# Mutating a minibinder against the N-terminal domain of RecQ mediated genome instability protein 1

The target was a RecQ mediated genome instability protein 1 N-terminal domain-containing protein from Saprolegniaceae: MQGLSVSTTRKLFACQLVACQAIPESRSKYTYRGVDLTRAWVQGVIVATEASPQRIALDDGTGIIWVHVENVLKNTRSLSLPIGAYVMVIGPPTGREMLQAHQVMPLSVGREALWWLEVAEYWHLLVPPVIELE

The starting design was a helical minibinder of 67 residues: MRTREERRKEIFYEARDIYVEIYRRALGLDGDEDVDAALSRAFFRLMAPFFEGEGLKRIMREALAEQ

Folding the sequences together gives this model.
Amino acid sequence: MQGLSVSTTRKLFACQLVACQAIPESRSKYTYRGVDLTRAWVQGVIVATEASPQRIALDDGTGIIWVHVENVLKNTRSLSLPIGAYVMVIGPPTGREMLQAHQVMPLSVGREALWWLEVAEYWHLLVPPVIELE
Amino acid sequence: MRTREERRKEIFYEARDIYVEIYRRALGLDGDEDVDAALSRAFFRLMAPFFEGEGLKRIMREALAEQ
């Protein structure tokens, strides 16, 4: 049987990243409810920034997480990440509140409510609710 | 300037309204009060795993107070 060897990108709320569990033998491997978080896809509003190291804080309504953006900013010099911007971030978790950004893209703030539905429905399908037999 | 709580509430209600409209159309239902209430409850169940703490309880209290 031939498997597809492609990194799966997981849509996540910030609260899920905060609640993820580190795999004991690896600092870069995290799971949430038994699902590997090799690459995370998050969206949120920038509510804080730091210059050293270059990081942004994202608030998606469920929590706040930090994202390292030094490499992305170095590779895309025209990219601006001001407080108040709504952004998409894709990258691996590097801690239980931290992502290393591989991609960052500004989005319209009108996308935020739909994103809540997309993430919630994604996880509902991925980890179906437990069916109560009695 | 919006507080975190005000932004959360606005987005939550906006998401609820989108959910209700999408499923009302998809199921061919008219938008009477009983249908909207049932779809709103389904939305709350969908979102509950992600807002279980103080955030969801506050939003739920406010939503129920509007009834």

The site had two main parts. A target helix offered a nonpolar face of Ala113, Trp116, Leu117 and Ala120, bordered by Glu112, Glu121 and His124. Beside it, target Asp59 led into a loop of Asp60, Gly61 and Thr62, giving the site an acidic edge. The binder met this surface with its first two helices and the loop after the second. All structures and binding outcomes described here came from a predictive model and were not measured.

## Around target Leu117 and the binder loop

In round 1, Y19V in the binder's first helix ranked far lower than the starting design. Tyr19 had rested against target Leu117, whereas with valine the model could not place the binder reliably. Valine is short and branches at its beta carbon, which may have cost both reach and helix stability.

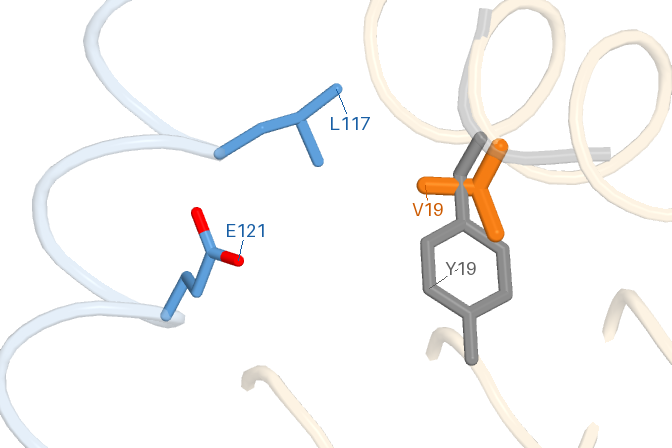
Y19V with target Leu117 and Glu121, showing the old side chain in gray, the new one in orange and target residues in blue. In every panel, a dashed line is a polar contact in that particular model; the text follows the consensus of the predictions, so the two can differ.

Round 2 tried Y19I, also a large predicted loss. Again, no dependable binding pose emerged. Isoleucine is larger than valine but shares its branching, suggesting that nonpolar character alone was not enough opposite target Leu117.

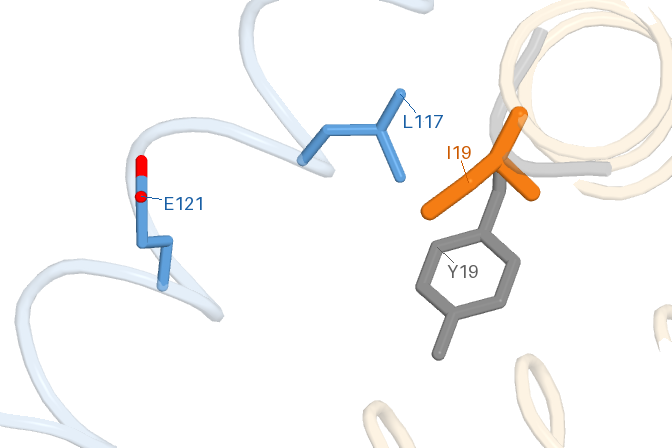
Y19I with target Leu117 and Glu121.

G53D, in the loop after the binder's second helix, ranked higher in round 3 and became the running best. Neither residue made lasting contact with the target. Elsewhere, binder Arg8 exchanged a hydrogen bond to the backbone of target Gly61 for a salt bridge with target Asp59, and binder Met47 reached target Leu117. Aspartate may have restrained the loop, but the contacts offered no direct explanation.

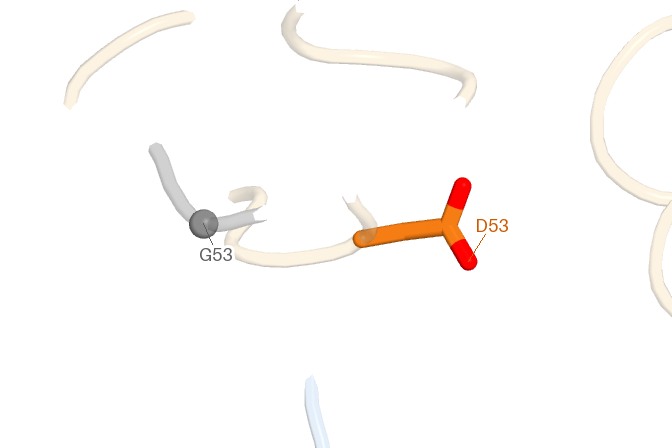
G53D, with the old binder laid onto the new pose and no target residue near enough to draw.

In round 4, F43G in the second helix was predicted to impair binding severely. The ring of binder Phe43 had covered target Leu117, and glycine left no stable contact. The mutation probably both exposed nonpolar surface and loosened the helix.

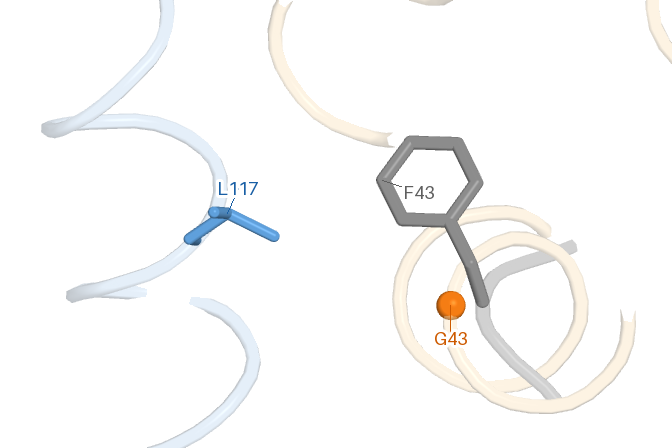
F43G with target Leu117.

Round 5 placed isoleucine there, and F43I likewise ranked far below the running best. Ile43 still touched target Leu117, but the binder shifted, and its Phe12 and Tyr23 lost their packing against target Trp116 and Glu121, respectively. The aromatic ring may therefore have helped set the binder's orientation.

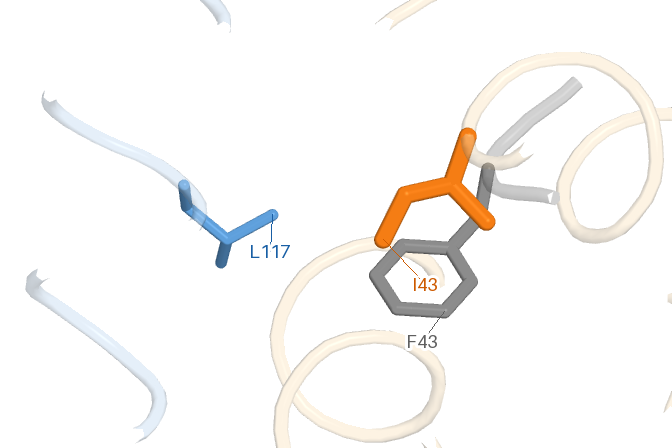
F43I with target Leu117.

## The surface around target Trp116

I11G, in the first helix, made the design much less likely to bind, by the model, in round 6. Binder Ile11 had nestled among target Glu112, Ala113 and Trp116, while glycine only grazed the latter two. Removing the side chain presumably left a gap in the interface.

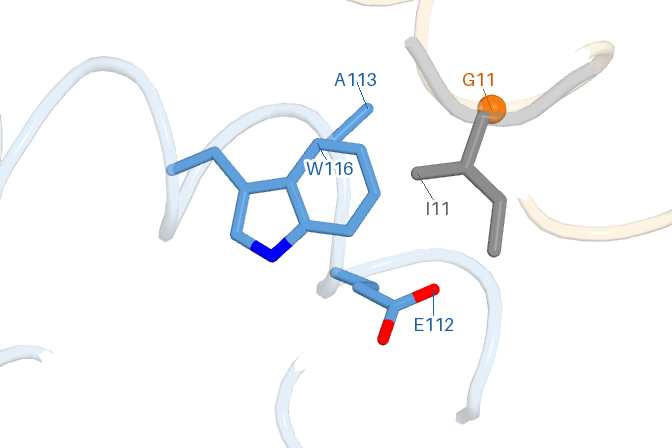
I11G with target Glu112, Ala113 and Trp116.

In round 7, Y19E was predicted to be harmless, ranking about level with the running best, and was not carried forward. Binder Glu19 kept the contact with target Leu117 despite lying near the like charge of target Glu121. Both glutamate and tyrosine are unbranched at the beta carbon, so shape near the backbone seemed to matter more here than an aromatic ring.

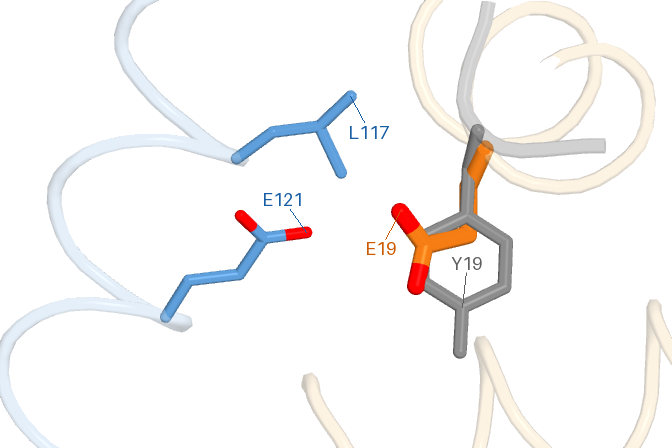
Y19E with target Leu117 and Glu121.

The loop mutation F51Q ranked lower in round 8. Binder Phe51 had lain against target Phe13, Gly61, Thr62 and Trp116. Glutamine held none of these contacts, and the pose moved. A polar amide was apparently a poor substitute for a ring beside the target's aromatic residues.

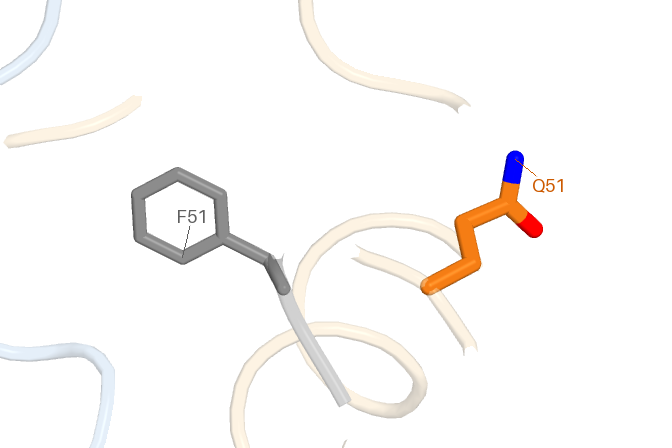
F51Q, with the old binder overlaid on the new pose and no target residue within drawing range.

Round 9 introduced I11L, a large predicted loss. Leucine touched the same target residues as isoleucine, namely Glu112, Ala113 and Trp116. Other contacts rearranged, with binder Arg7 replacing Arg8 in the salt bridge to target Asp59, but these changes did not explain so steep a fall. The position may have required isoleucine's exact shape.

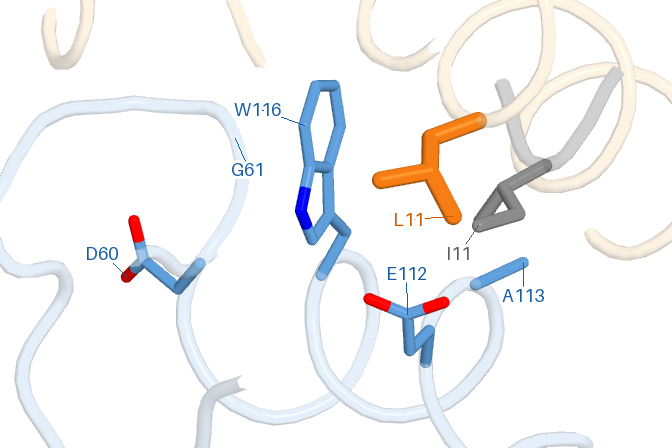
I11L with target Asp60, Gly61, Glu112, Ala113 and Trp116.

## The first helix and the acidic edge

In round 10, R8E was predicted to be very harmful. Binder Arg8 had paired with target Asp59 and leaned on target Gly61 and Trp116, whereas glutamate retained only the Gly61 contact. Reversing the charge probably turned attraction to the acidic edge into repulsion.

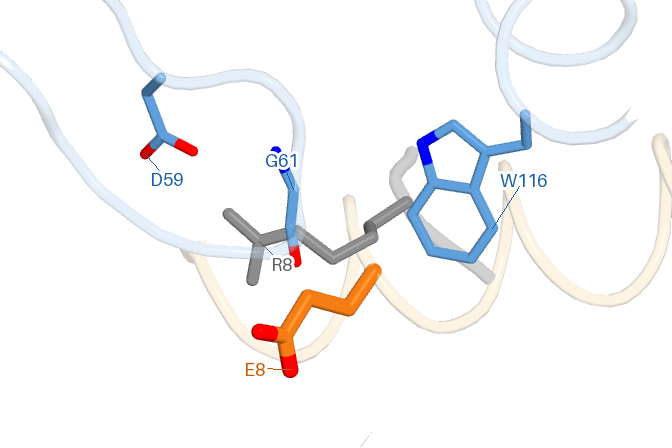
R8E with target Asp59, Gly61 and Trp116.

E14A brought a predicted gain in round 11 and joined G53D in the running best. Binder Glu14 had sat against target Ala113, which the new alanine only brushed. Binder Arg7 took over the salt bridge to target Asp59 from Arg8, hydrogen-bonded to that aspartate's backbone and reached target Val45. Similar rearrangements had accompanied losses, so the gain may instead have come from alanine's preference for helices or from less negative charge near an acidic surface.

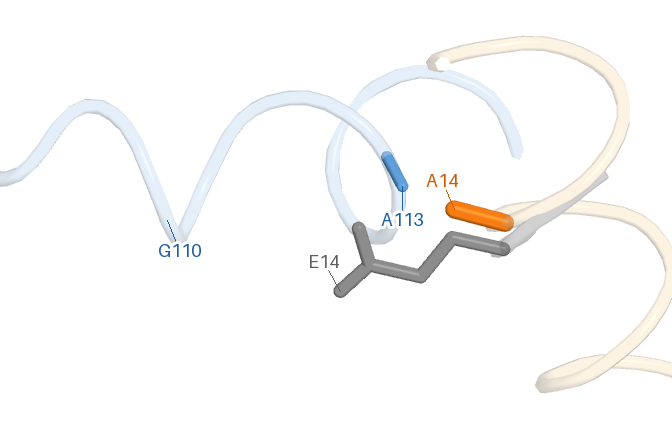
E14A with target Gly110 and Ala113.

In round 12, R8Q was predicted to improve binding and was also kept. By this stage binder Arg8 merely rested on target Gly61. Glutamine preserved that contact and added a hydrogen bond to the glycine's backbone, while binder Leu56 in the third helix reached target Trp116. A neutral amide seemed well suited to this exposed stretch of backbone.

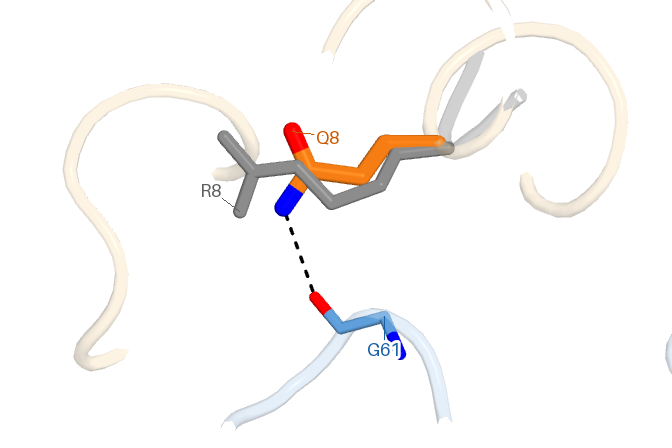
R8Q with target Gly61.

I11R ranked far lower than the new running best in round 13. Binder Arg11 formed salt bridges with target Asp59 and Glu112 and a hydrogen bond to the Asp59 backbone. However, it gave up isoleucine's contact with target Ala113, and binder Arg7 lost its own backbone bond and its contact with target Val45. The two arginines may have competed, with the new charge pairs failing to repay the loss of a close nonpolar fit.

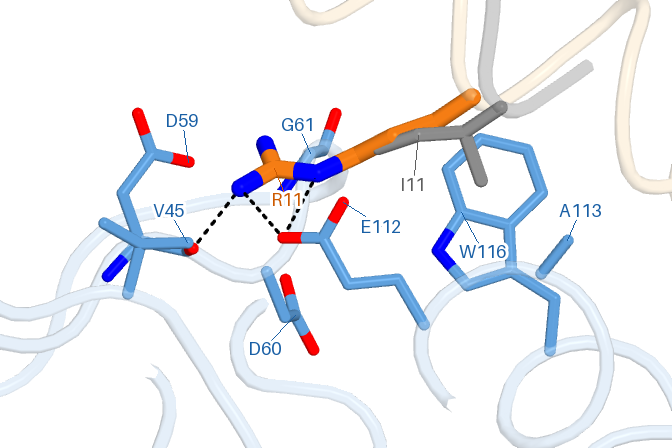
I11R with target Val45, Asp59, Glu112, Ala113, Trp116 and neighbouring residues.

Round 14 tested Q8E, which the model judged much less likely to bind. Binder Glu8 still touched target Gly61 but lost the hydrogen bond to its backbone. Glutamate has nearly the shape of glutamine, yet its charged side chain cannot donate a hydrogen bond. Together with R8E, this argued against an acid at this position.

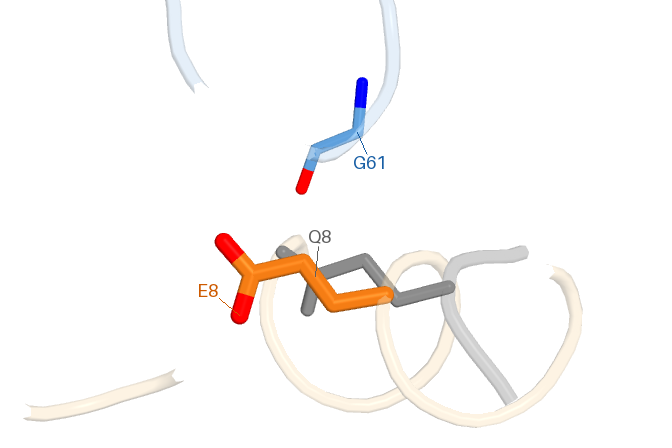
Q8E with target Gly61.

## The second helix and target Phe13

M47W produced a large predicted loss in round 15. Tryptophan kept methionine's contacts with target Phe13 and Trp116 and added target Leu117 and Ala120. Meanwhile, binder Ile11 parted from target Ala113, and binder Phe51 from target Trp116. The rigid, bulky ring may have gained its contacts by disturbing the fit of its neighbours.

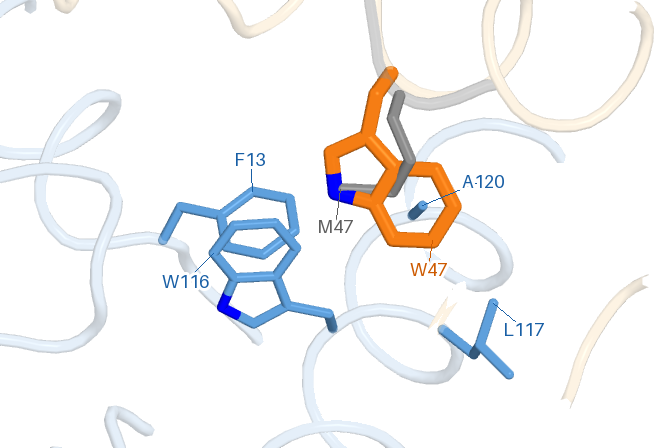
M47W with target Phe13, Trp116, Leu117 and Ala120.

In round 16, F50I was predicted to impair binding greatly. Binder Phe50 had spanned target Phe13, Gln16, Ala120 and Trp123, and isoleucine reached all but Trp123. In the first helix, binder Ile11 and Ala15 also lost contact with target Ala113 and Trp116, respectively. The longer, flat ring probably helped seat both helices.

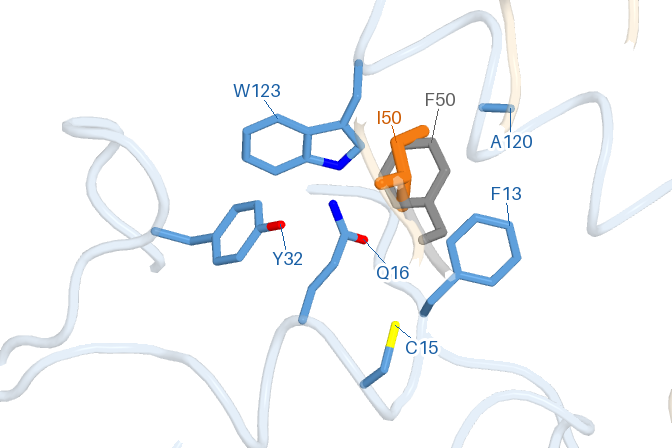
F50I with target Phe13, Cys15, Gln16, Tyr32, Ala120 and Trp123.

## The interface as a whole

The best design carried G53D, E14A and R8Q, ranked far higher than the start and had a confidently predicted interface: MRTREERQKEIFYAARDIYVEIYRRALGLDGDEDVDAALSRAFFRLMAPFFEDEGLKRIMREALAEQ

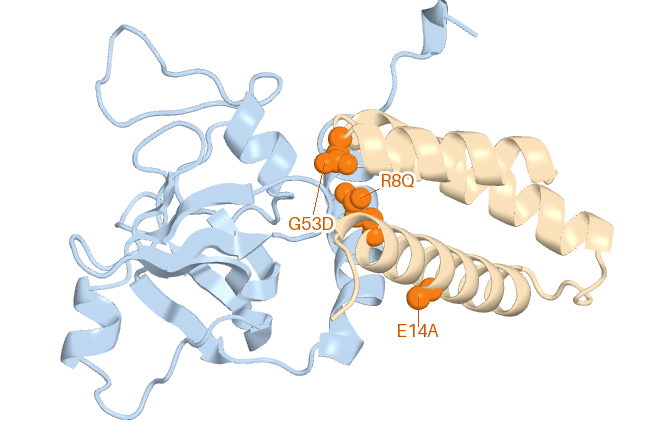
The final complex, with the target in pale blue, the binder in pale orange and side chains that differ from the start as orange spheres.

The predictions favored a closely fitted nonpolar surface over the target helix. On the binder, this meant isoleucine at position 11 against target Ala113 and Trp116, flexible methionine at 47, and phenylalanines at 43, 50 and 51. Smaller, bulkier, differently branched or polar replacements ranked lower wherever they were tried among these positions, even when they added contacts. Binder position 19, opposite target Leu117, accepted tyrosine or glutamate, but neither of the beta-branched residues tried.

At the acidic edge, the favored design used binder Arg4 and Arg7 to pair with target Asp59, with Arg7 also reaching target Glu112, although neither arginine was tested by mutation. The model preferred glutamine at binder position 8, bonded to the backbone of target Gly61, along with alanine at 14 and aspartate at 53, outside the contact surface. Above all, the predictions favored keeping negative charge out of position 8 and preserving the shapes of the nonpolar side chains around target Trp116 and Leu117.